# Fitting a nanobody to a SecDF P1 head subdomain protein

The surface covered by this nanobody consisted of one face of a helix near the end of the target chain, the loop after it, and the edge of a nearby strand. The target was a SecDF P1 head subdomain-containing protein from Cypionkella sp., and the sequence used may be just one domain of it.

Target sequence: MNFRALALITLLQPVCPVFAEGAPFLSFELGGQTLEMPPEAIASVTLRKDYSDLDALDVTLIAAWTQRMADFTQDPQGQMMAIKVCGKLVAEPALQSQILNGRFMLTGDYQTVHAARASLGNRTCLN

Starting nanobody: QVQLQESGGGLVQPGGSLRLSCAASGDIFSINLVGWYRQSPGKQRELVATIFDDGETHHVYSVKGRFTISRENAKNAWYLQMNSLKPEDTGVYYCHANLRDLEQSWGQGTQVTVSS

Co-folded model of the target and the binder:
Amino acid sequence: MNFRALALITLLQPVCPVFAEGAPFLSFELGGQTLEMPPEAIASVTLRKDYSDLDALDVTLIAAWTQRMADFTQDPQGQMMAIKVCGKLVAEPALQSQILNGRFMLTGDYQTVHAARASLGNRTCLN
Amino acid sequence: QVQLQESGGGLVQPGGSLRLSCAASGDIFSINLVGWYRQSPGKQRELVATIFDDGETHHVYSVKGRFTISRENAKNAWYLQMNSLKPEDTGVYYCHANLRDLEQSWGQGTQVTVSS
Repeated sequence: MNFRALALITLLQPVCPVFAEGAPFLSFELGGQTLEMPPEAIASVTLRKDYSDLDALDVTLIAAWTQRMADFTQDPQGQMMAIKVCGKLVAEPALQSQILNGRFMLTGDYQTVHAARASLGNRTCLN
Repeated sequence: QVQLQESGGGLVQPGGSLRLSCAASGDIFSINLVGWYRQSPGKQRELVATIFDDGETHHVYSVKGRFTISRENAKNAWYLQMNSLKPEDTGVYYCHANLRDLEQSWGQGTQVTVSS
């Protein structure tokens, strides 16, 4: 039986979230629902500047995952969508419209965006 | 297609240094990023360092400060400078390229052995 109690045994050992069970490669949380994606869902990752001249990742999914993302985001209504890479929160934008084409931007602080670039670009969790 | 060829491995004492080289040929303009991976005996292949086409680098914690990935554009070559080598760095080191369109290429590997 694999309880979260293992993650709570921090008194004797540091929490090691990298041990596979609690750290999906890529996940989205929206309206109480979660969508998880494996590394092979990523078609491309490009570093660019957003409208505020901040670093952002332009992410495109492979076709097989485009419909699942569209379904997941079908009624966004400005809700916050938490985006995690390897268990680390990268961005939490307010989602104003459905993501129909499997393409989205990740924006956040510099260190978080660039760590995500390394993991997404190599299609493996780094740390 | 892209072909990768590693060189520079060998036997070295703890605290020593080696420089691995990776030469690319073929459709080199399709390369998005290059990484060095290693495989220790009985373990899975793991990423050690990566360099993107814009020159940004990333090194895993266990080698940060000791290893440096770099690129020489004029030679279509990438390097892994390995300093302060430890016995746990022993393994086969592979050059890897991610290409546009989800393709990838691996070199044949070069053995690094750190022992007294």

Residues are numbered sequentially along each chain, without an antibody numbering scheme. Every structure and effect described here came from computational prediction, and none was measured.

At the start, the nanobody's CDR2 lay along the helix. Its D54 and E56 formed salt bridges with target R117, F52 rested on target R117 and A118, and T50 hydrogen-bonded to target N122. Binder L33 in CDR1 and N98 in CDR3 met target G121, while binder L102 reached A43 on the target's strand.

Each candidate added one mutation to the template, meaning the best design up to that point. All mutations were in the binder.

## 1. D53V

Carrying D53V, the binder was about level with the template in predicted binding. In CDR2, D53 had only grazed target R117. The valine version took a different pose, in which V53 brushed target K49 and D50. Neither side chain made a substantial contact, and the template was kept.

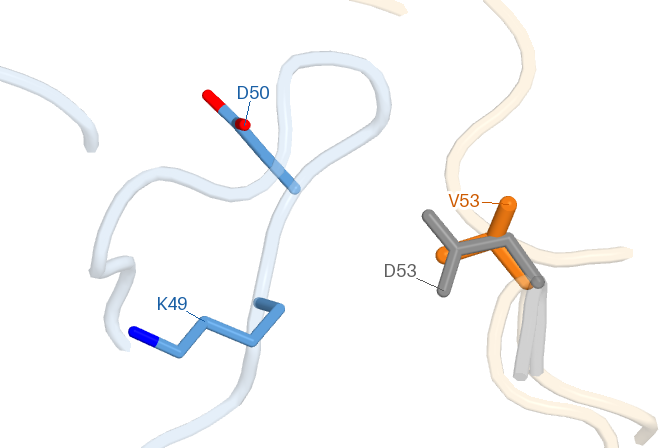
D53V near target K49 and D50, with the old binder laid onto the new pose, the old side chain gray, the new one orange and target residues blue. These views use one predicted model apiece and draw its polar contacts as dashes; only those that persist from model to model count as bonds in the text.

## 2. F52L

A quick look at F52L suggested that it hurt predicted binding badly. The CDR2 phenylalanine had lain against target R117 and A118, and with leucine the complex could not be placed reliably. A flat ring may fit this helix face in a way that a branched side chain cannot. F52 stayed.

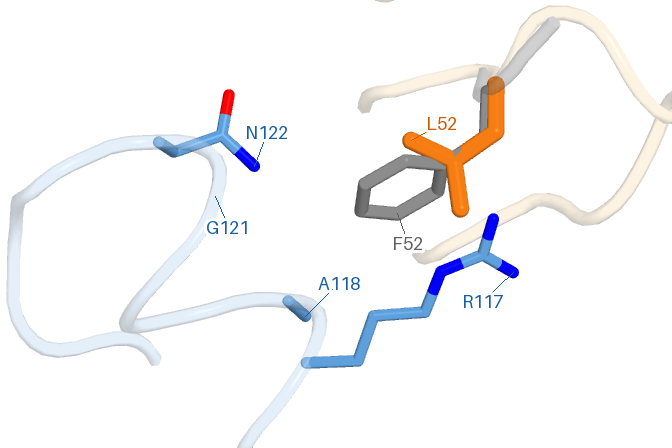
F52L laid onto the earlier design's pose, with target R117, A118, G121 and N122.

## 3. L102V

Basically, L102V pushed predicted binding sharply upward. Leucine at this CDR3 position had touched target A43. Valine kept that contact and added target R123, while binder V60 gained packing against target L126. The shorter side chain may have let the nanobody settle closer to the target's loop. This candidate became the template.

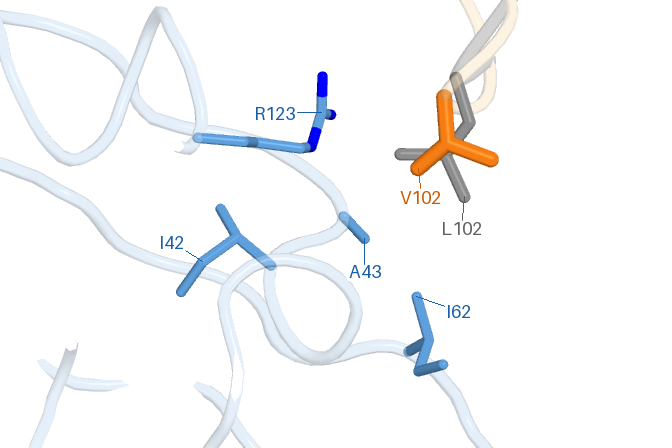
L102V among target I42, A43, I62 and R123.

## 4. F52Q

With F52Q, the binder was predicted to bind far more weakly than the new template. The ring that had covered target R117 and A118 gave way to a flexible, polar amide, and no trustworthy pose emerged. Glutamine probably could not supply the same broad packing surface, and the mutation was dropped.

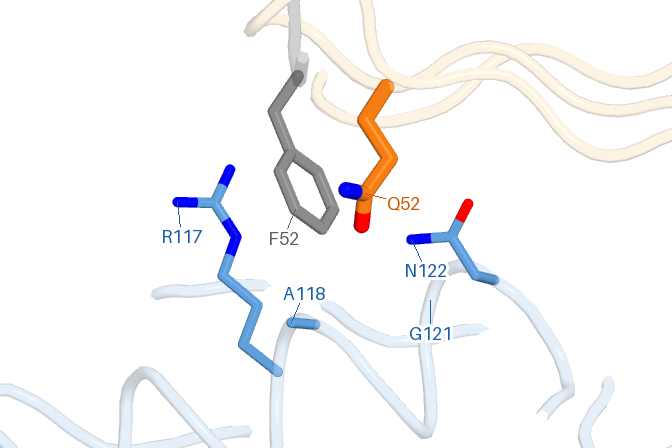
F52Q beside target R117, A118, G121 and N122.

## 5. N98W

On a quick pass, N98W seemed to help modelled binding. In CDR3, asparagine had hydrogen-bonded to the backbone of target G121. Tryptophan bonded instead to the backbone of target N122 and also lay against N122 and R123. An indole offers both a hydrogen-bond donor and a wide face, which plausibly suited the junction of helix and loop. W98 joined V102 in the template.

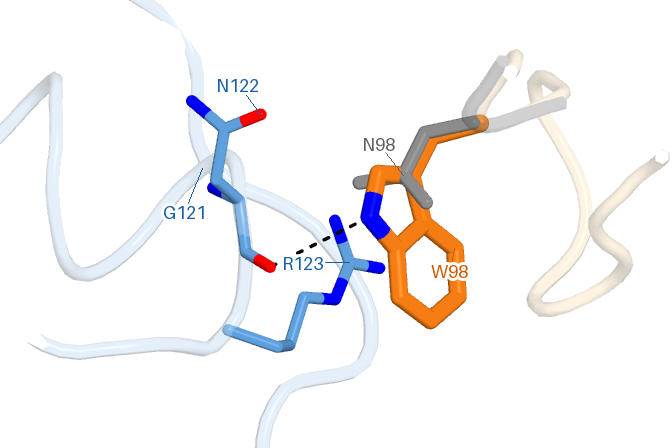
N98W with target G121, N122 and R123.

## 6. D54I

In essence, D54I drove predicted binding steeply downward. The CDR2 aspartate had formed a salt bridge with target R117, and the isoleucine variant had no dependable pose. A hydrocarbon side chain cannot pair with arginine's positive charge, which likely explained the loss. The template kept D54.

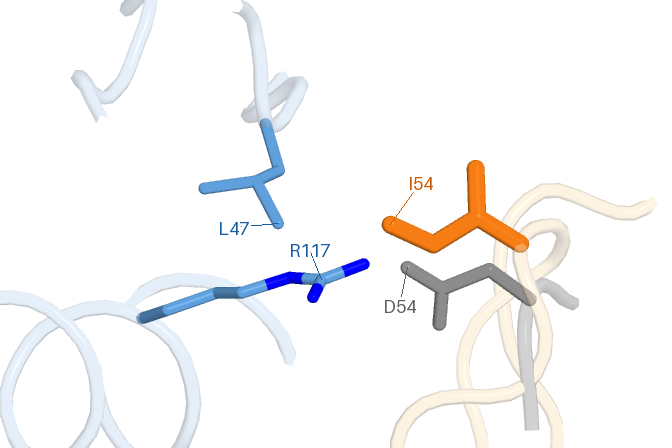
D54I near target L47 and R117.

## 7. D54Q

Bearing D54Q, the binder fell far below the template in expected binding. Again the charge facing target R117 was removed, and the binder's placement became uncertain. Glutamine can form hydrogen bonds but is neutral and longer than aspartate, so polarity alone appeared insufficient. The mutation was set aside.

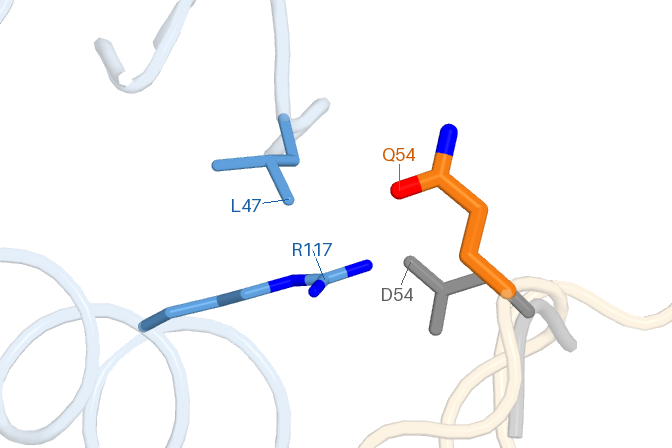
D54Q near target L47 and R117.

## 8. E56T

A brief check of E56T pointed to a large loss in predicted binding. This CDR2 glutamate had packed against target H114 and R117, with a hydrogen bond to the first and a salt bridge to the second. Threonine, shorter and uncharged, scarcely reached either.

The change also spread. Binder L33 lost its packing on target N122, binder H58 came off target H114, and binder W98 lost its bond to the N122 backbone. Glutamate's reach and charge may therefore have steadied the wider interface, and E56 was retained.

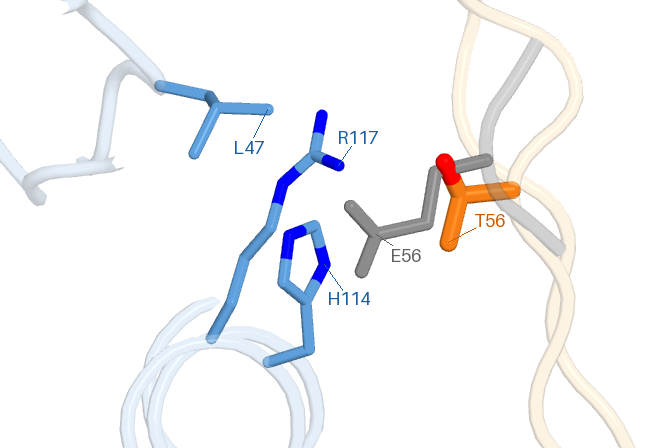
E56T with target L47, H114 and R117.

## 9. F52M

Put simply, F52M sent computed binding a long way down. In the current template, F52 covered target R117, A118 and G121, whereas methionine missed G121. Packing was also lost between binder L33 and target N122, binder E56 and target R117, and binder V102 and target A43. Glycine leaves a flat patch on a helix, which a ring probably covered better than a flexible chain did. The template stood.

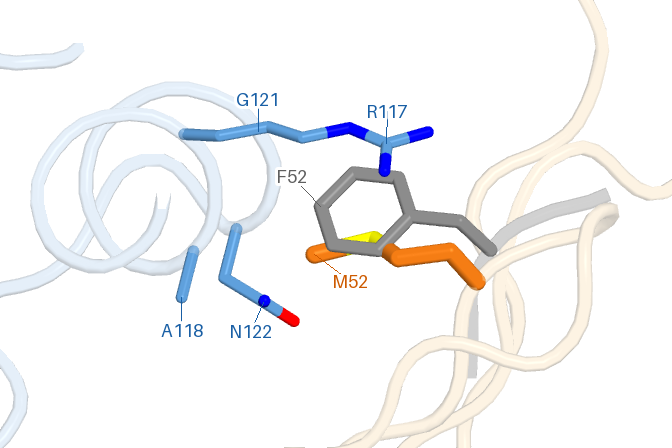
F52M against target R117, A118, G121 and N122.

## 10. T50Y

Carrying T50Y, the binder was severely impaired in predicted binding relative to the template. The small CDR2 threonine had both touched and hydrogen-bonded to target N122. Tyrosine gave no convincing pose. It also has a hydroxyl, but at the end of a large ring for which there was presumably no room. T50 remained.

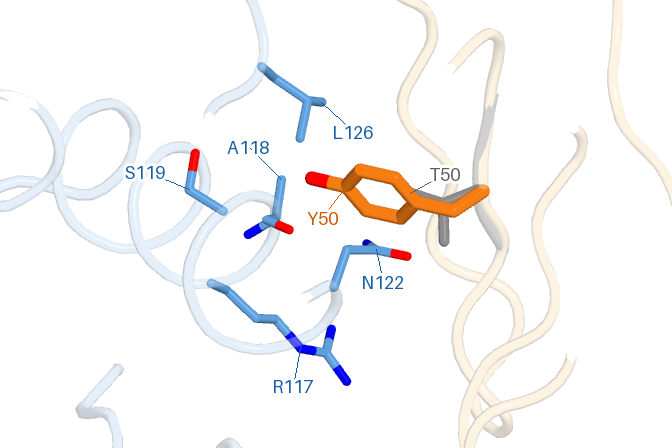
T50Y laid onto the earlier design's pose, with target R117, A118, S119, N122 and L126.

## 11. F52L

A second pass on F52L, now alongside W98 and V102, showed heavy damage to predicted binding. Without the ring over target R117, A118 and G121, the binder again had no reliable placement. The gains in CDR3 apparently could not compensate, and the mutation was discarded.

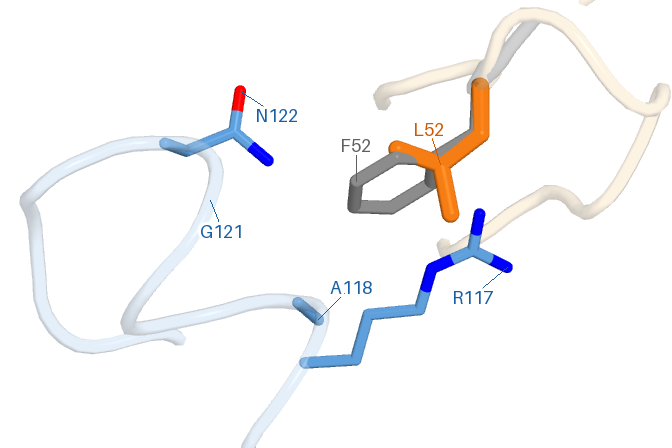
F52L overlaid on the earlier design's pose, beside target R117, A118, G121 and N122.

## 12. D54T

Basically, D54T pulled expected binding far downward. Threonine is close to aspartate in size but cannot form its salt bridge with target R117, and the pose was left unresolved. Three different neutral replacements had now fared alike, suggesting that the negative charge was what mattered. D54 was kept.

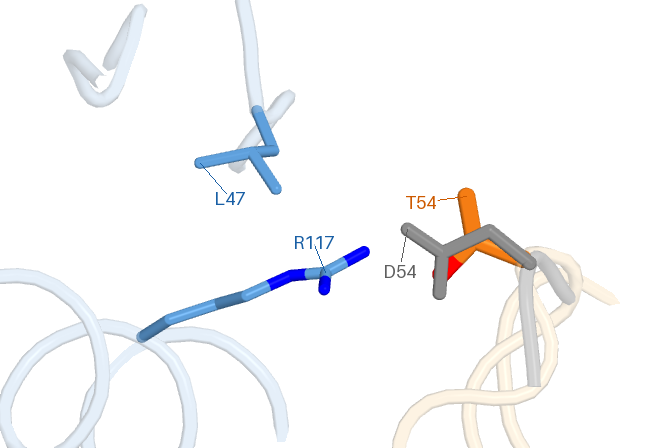
D54T laid onto the earlier design's pose, near target L47 and R117.

## 13. F52W

With F52W, the binder was modelled as much weaker than the template. Tryptophan still lay on target R117 and G121 but no longer on A118, and binder W98 lost both its hydrogen bond and its packing with target N122. Being aromatic was evidently not enough, and the larger ring may have shifted the binder on the helix. Phenylalanine stayed.

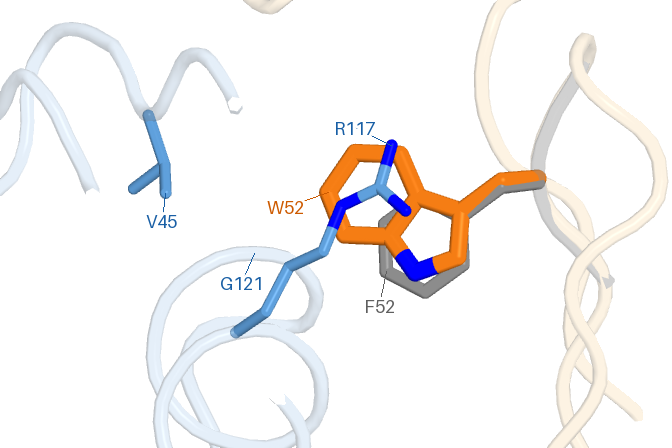
F52W with target V45, R117 and G121, the old binder laid onto the new pose.

## 14. L33F

At a glance, L33F appeared to hurt predicted binding greatly. The CDR1 leucine had touched target G121 and N122, but phenylalanine met only G121. Binder D53 gained a salt bridge with target R117, while binder L47, E56 and H58 lost packing with target T124, R117 and H114, respectively. The added bulk probably disturbed the fit more than one new charge pair could repay. The template was unchanged.

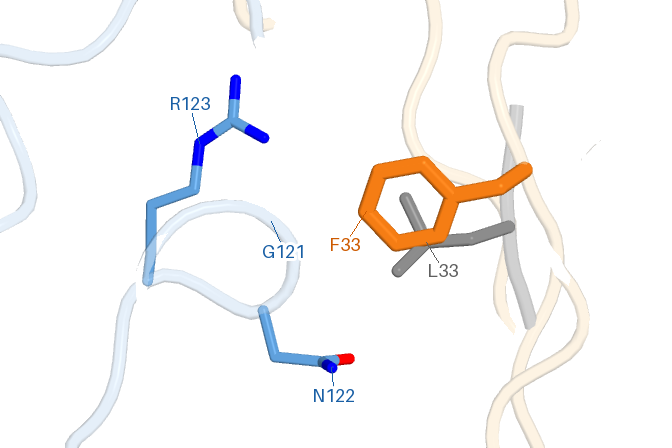
L33F beside target G121, N122 and R123.

## 15. L33N

In short, L33N moved predicted binding upward. Where leucine had simply rested on target G121 and N122, asparagine hydrogen-bonded to the G121 backbone and to N122. Binder D101 also gained a backbone hydrogen bond to target R123. The end of a helix exposes carbonyl groups, and a compact amide seemed well suited to this polar spot. N33 was carried forward with W98 and V102.

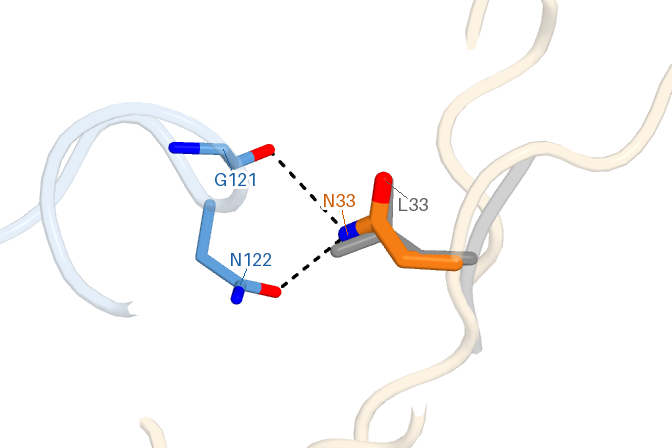
L33N with target G121 and N122.

## 16. N33H

Carrying N33H, the binder was weaker than the template in computed binding. Histidine preserved the hydrogen bonds to target G121 and N122 and added packing on G121. However, binder W98 lost its bond and packing with target N122, and binder D101 lost its bond to target R123. As with phenylalanine, a ring here seemed to come at the expense of contacts elsewhere. N33 was retained.

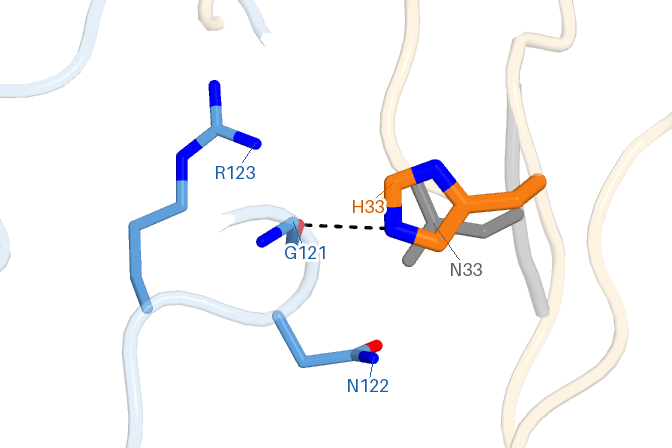
N33H beside target G121, N122 and R123.

## 17. W98N

A quick pass on W98N, which restored the starting residue, indicated a drop in predicted binding. Asparagine hydrogen-bonded to the backbone of target G121 and to R123, but gave up tryptophan's packing on N122 and R123 and its bond to the N122 backbone. Binder N33 lost its bond to target G121, as did binder D101 to target R123. The indole's packing surface again appeared worthwhile, and W98 stayed.

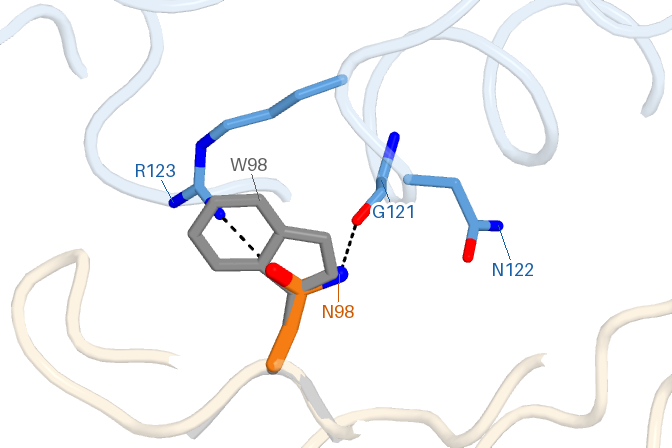
W98N with target G121, N122 and R123.

## The final design and what the target favors

The best design was candidate 15, which combined L33N, N98W and L102V. It was predicted to bind far better than the starting nanobody, and its interface was modelled with confidence.

Final nanobody: QVQLQESGGGLVQPGGSLRLSCAASGDIFSINNVGWYRQSPGKQRELVATIFDDGETHHVYSVKGRFTISRENAKNAWYLQMNSLKPEDTGVYYCHAWLRDVEQSWGQGTQVTVSS

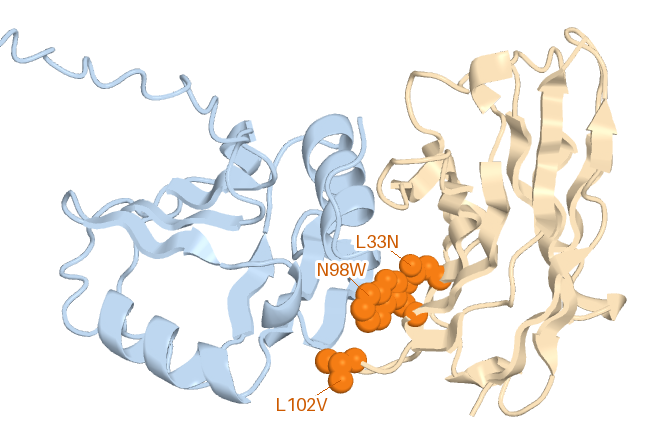
The whole final complex, with the target pale blue, the binder pale orange and the side chains that differ from the start as orange spheres.

Along the helix, the predictions favored keeping the CDR2 contacts. That meant acidic side chains at binder positions 54 and 56 to pair with target R117, with glutamate at 56 also reaching target H114. It also meant phenylalanine at 52 to cover target R117, A118 and G121, and a small hydrogen-bonding threonine at 50 beside target N122.

Where the helix ran into the loop, they favored a compact amide at binder position 33 for target G121 and N122, tryptophan at 98 across target N122 and R123, and a short hydrophobic valine at 102 against target A43 and R123. The binder's framework L47 and Y61 also contacted the loop, though neither was varied.

The predictions argued against removing either acid, replacing F52 with a non-aromatic or larger side chain, and putting rings at binder positions 33 or 50. They also favored judging each mutation across the whole interface, since a new contact in one place sometimes came with losses in others.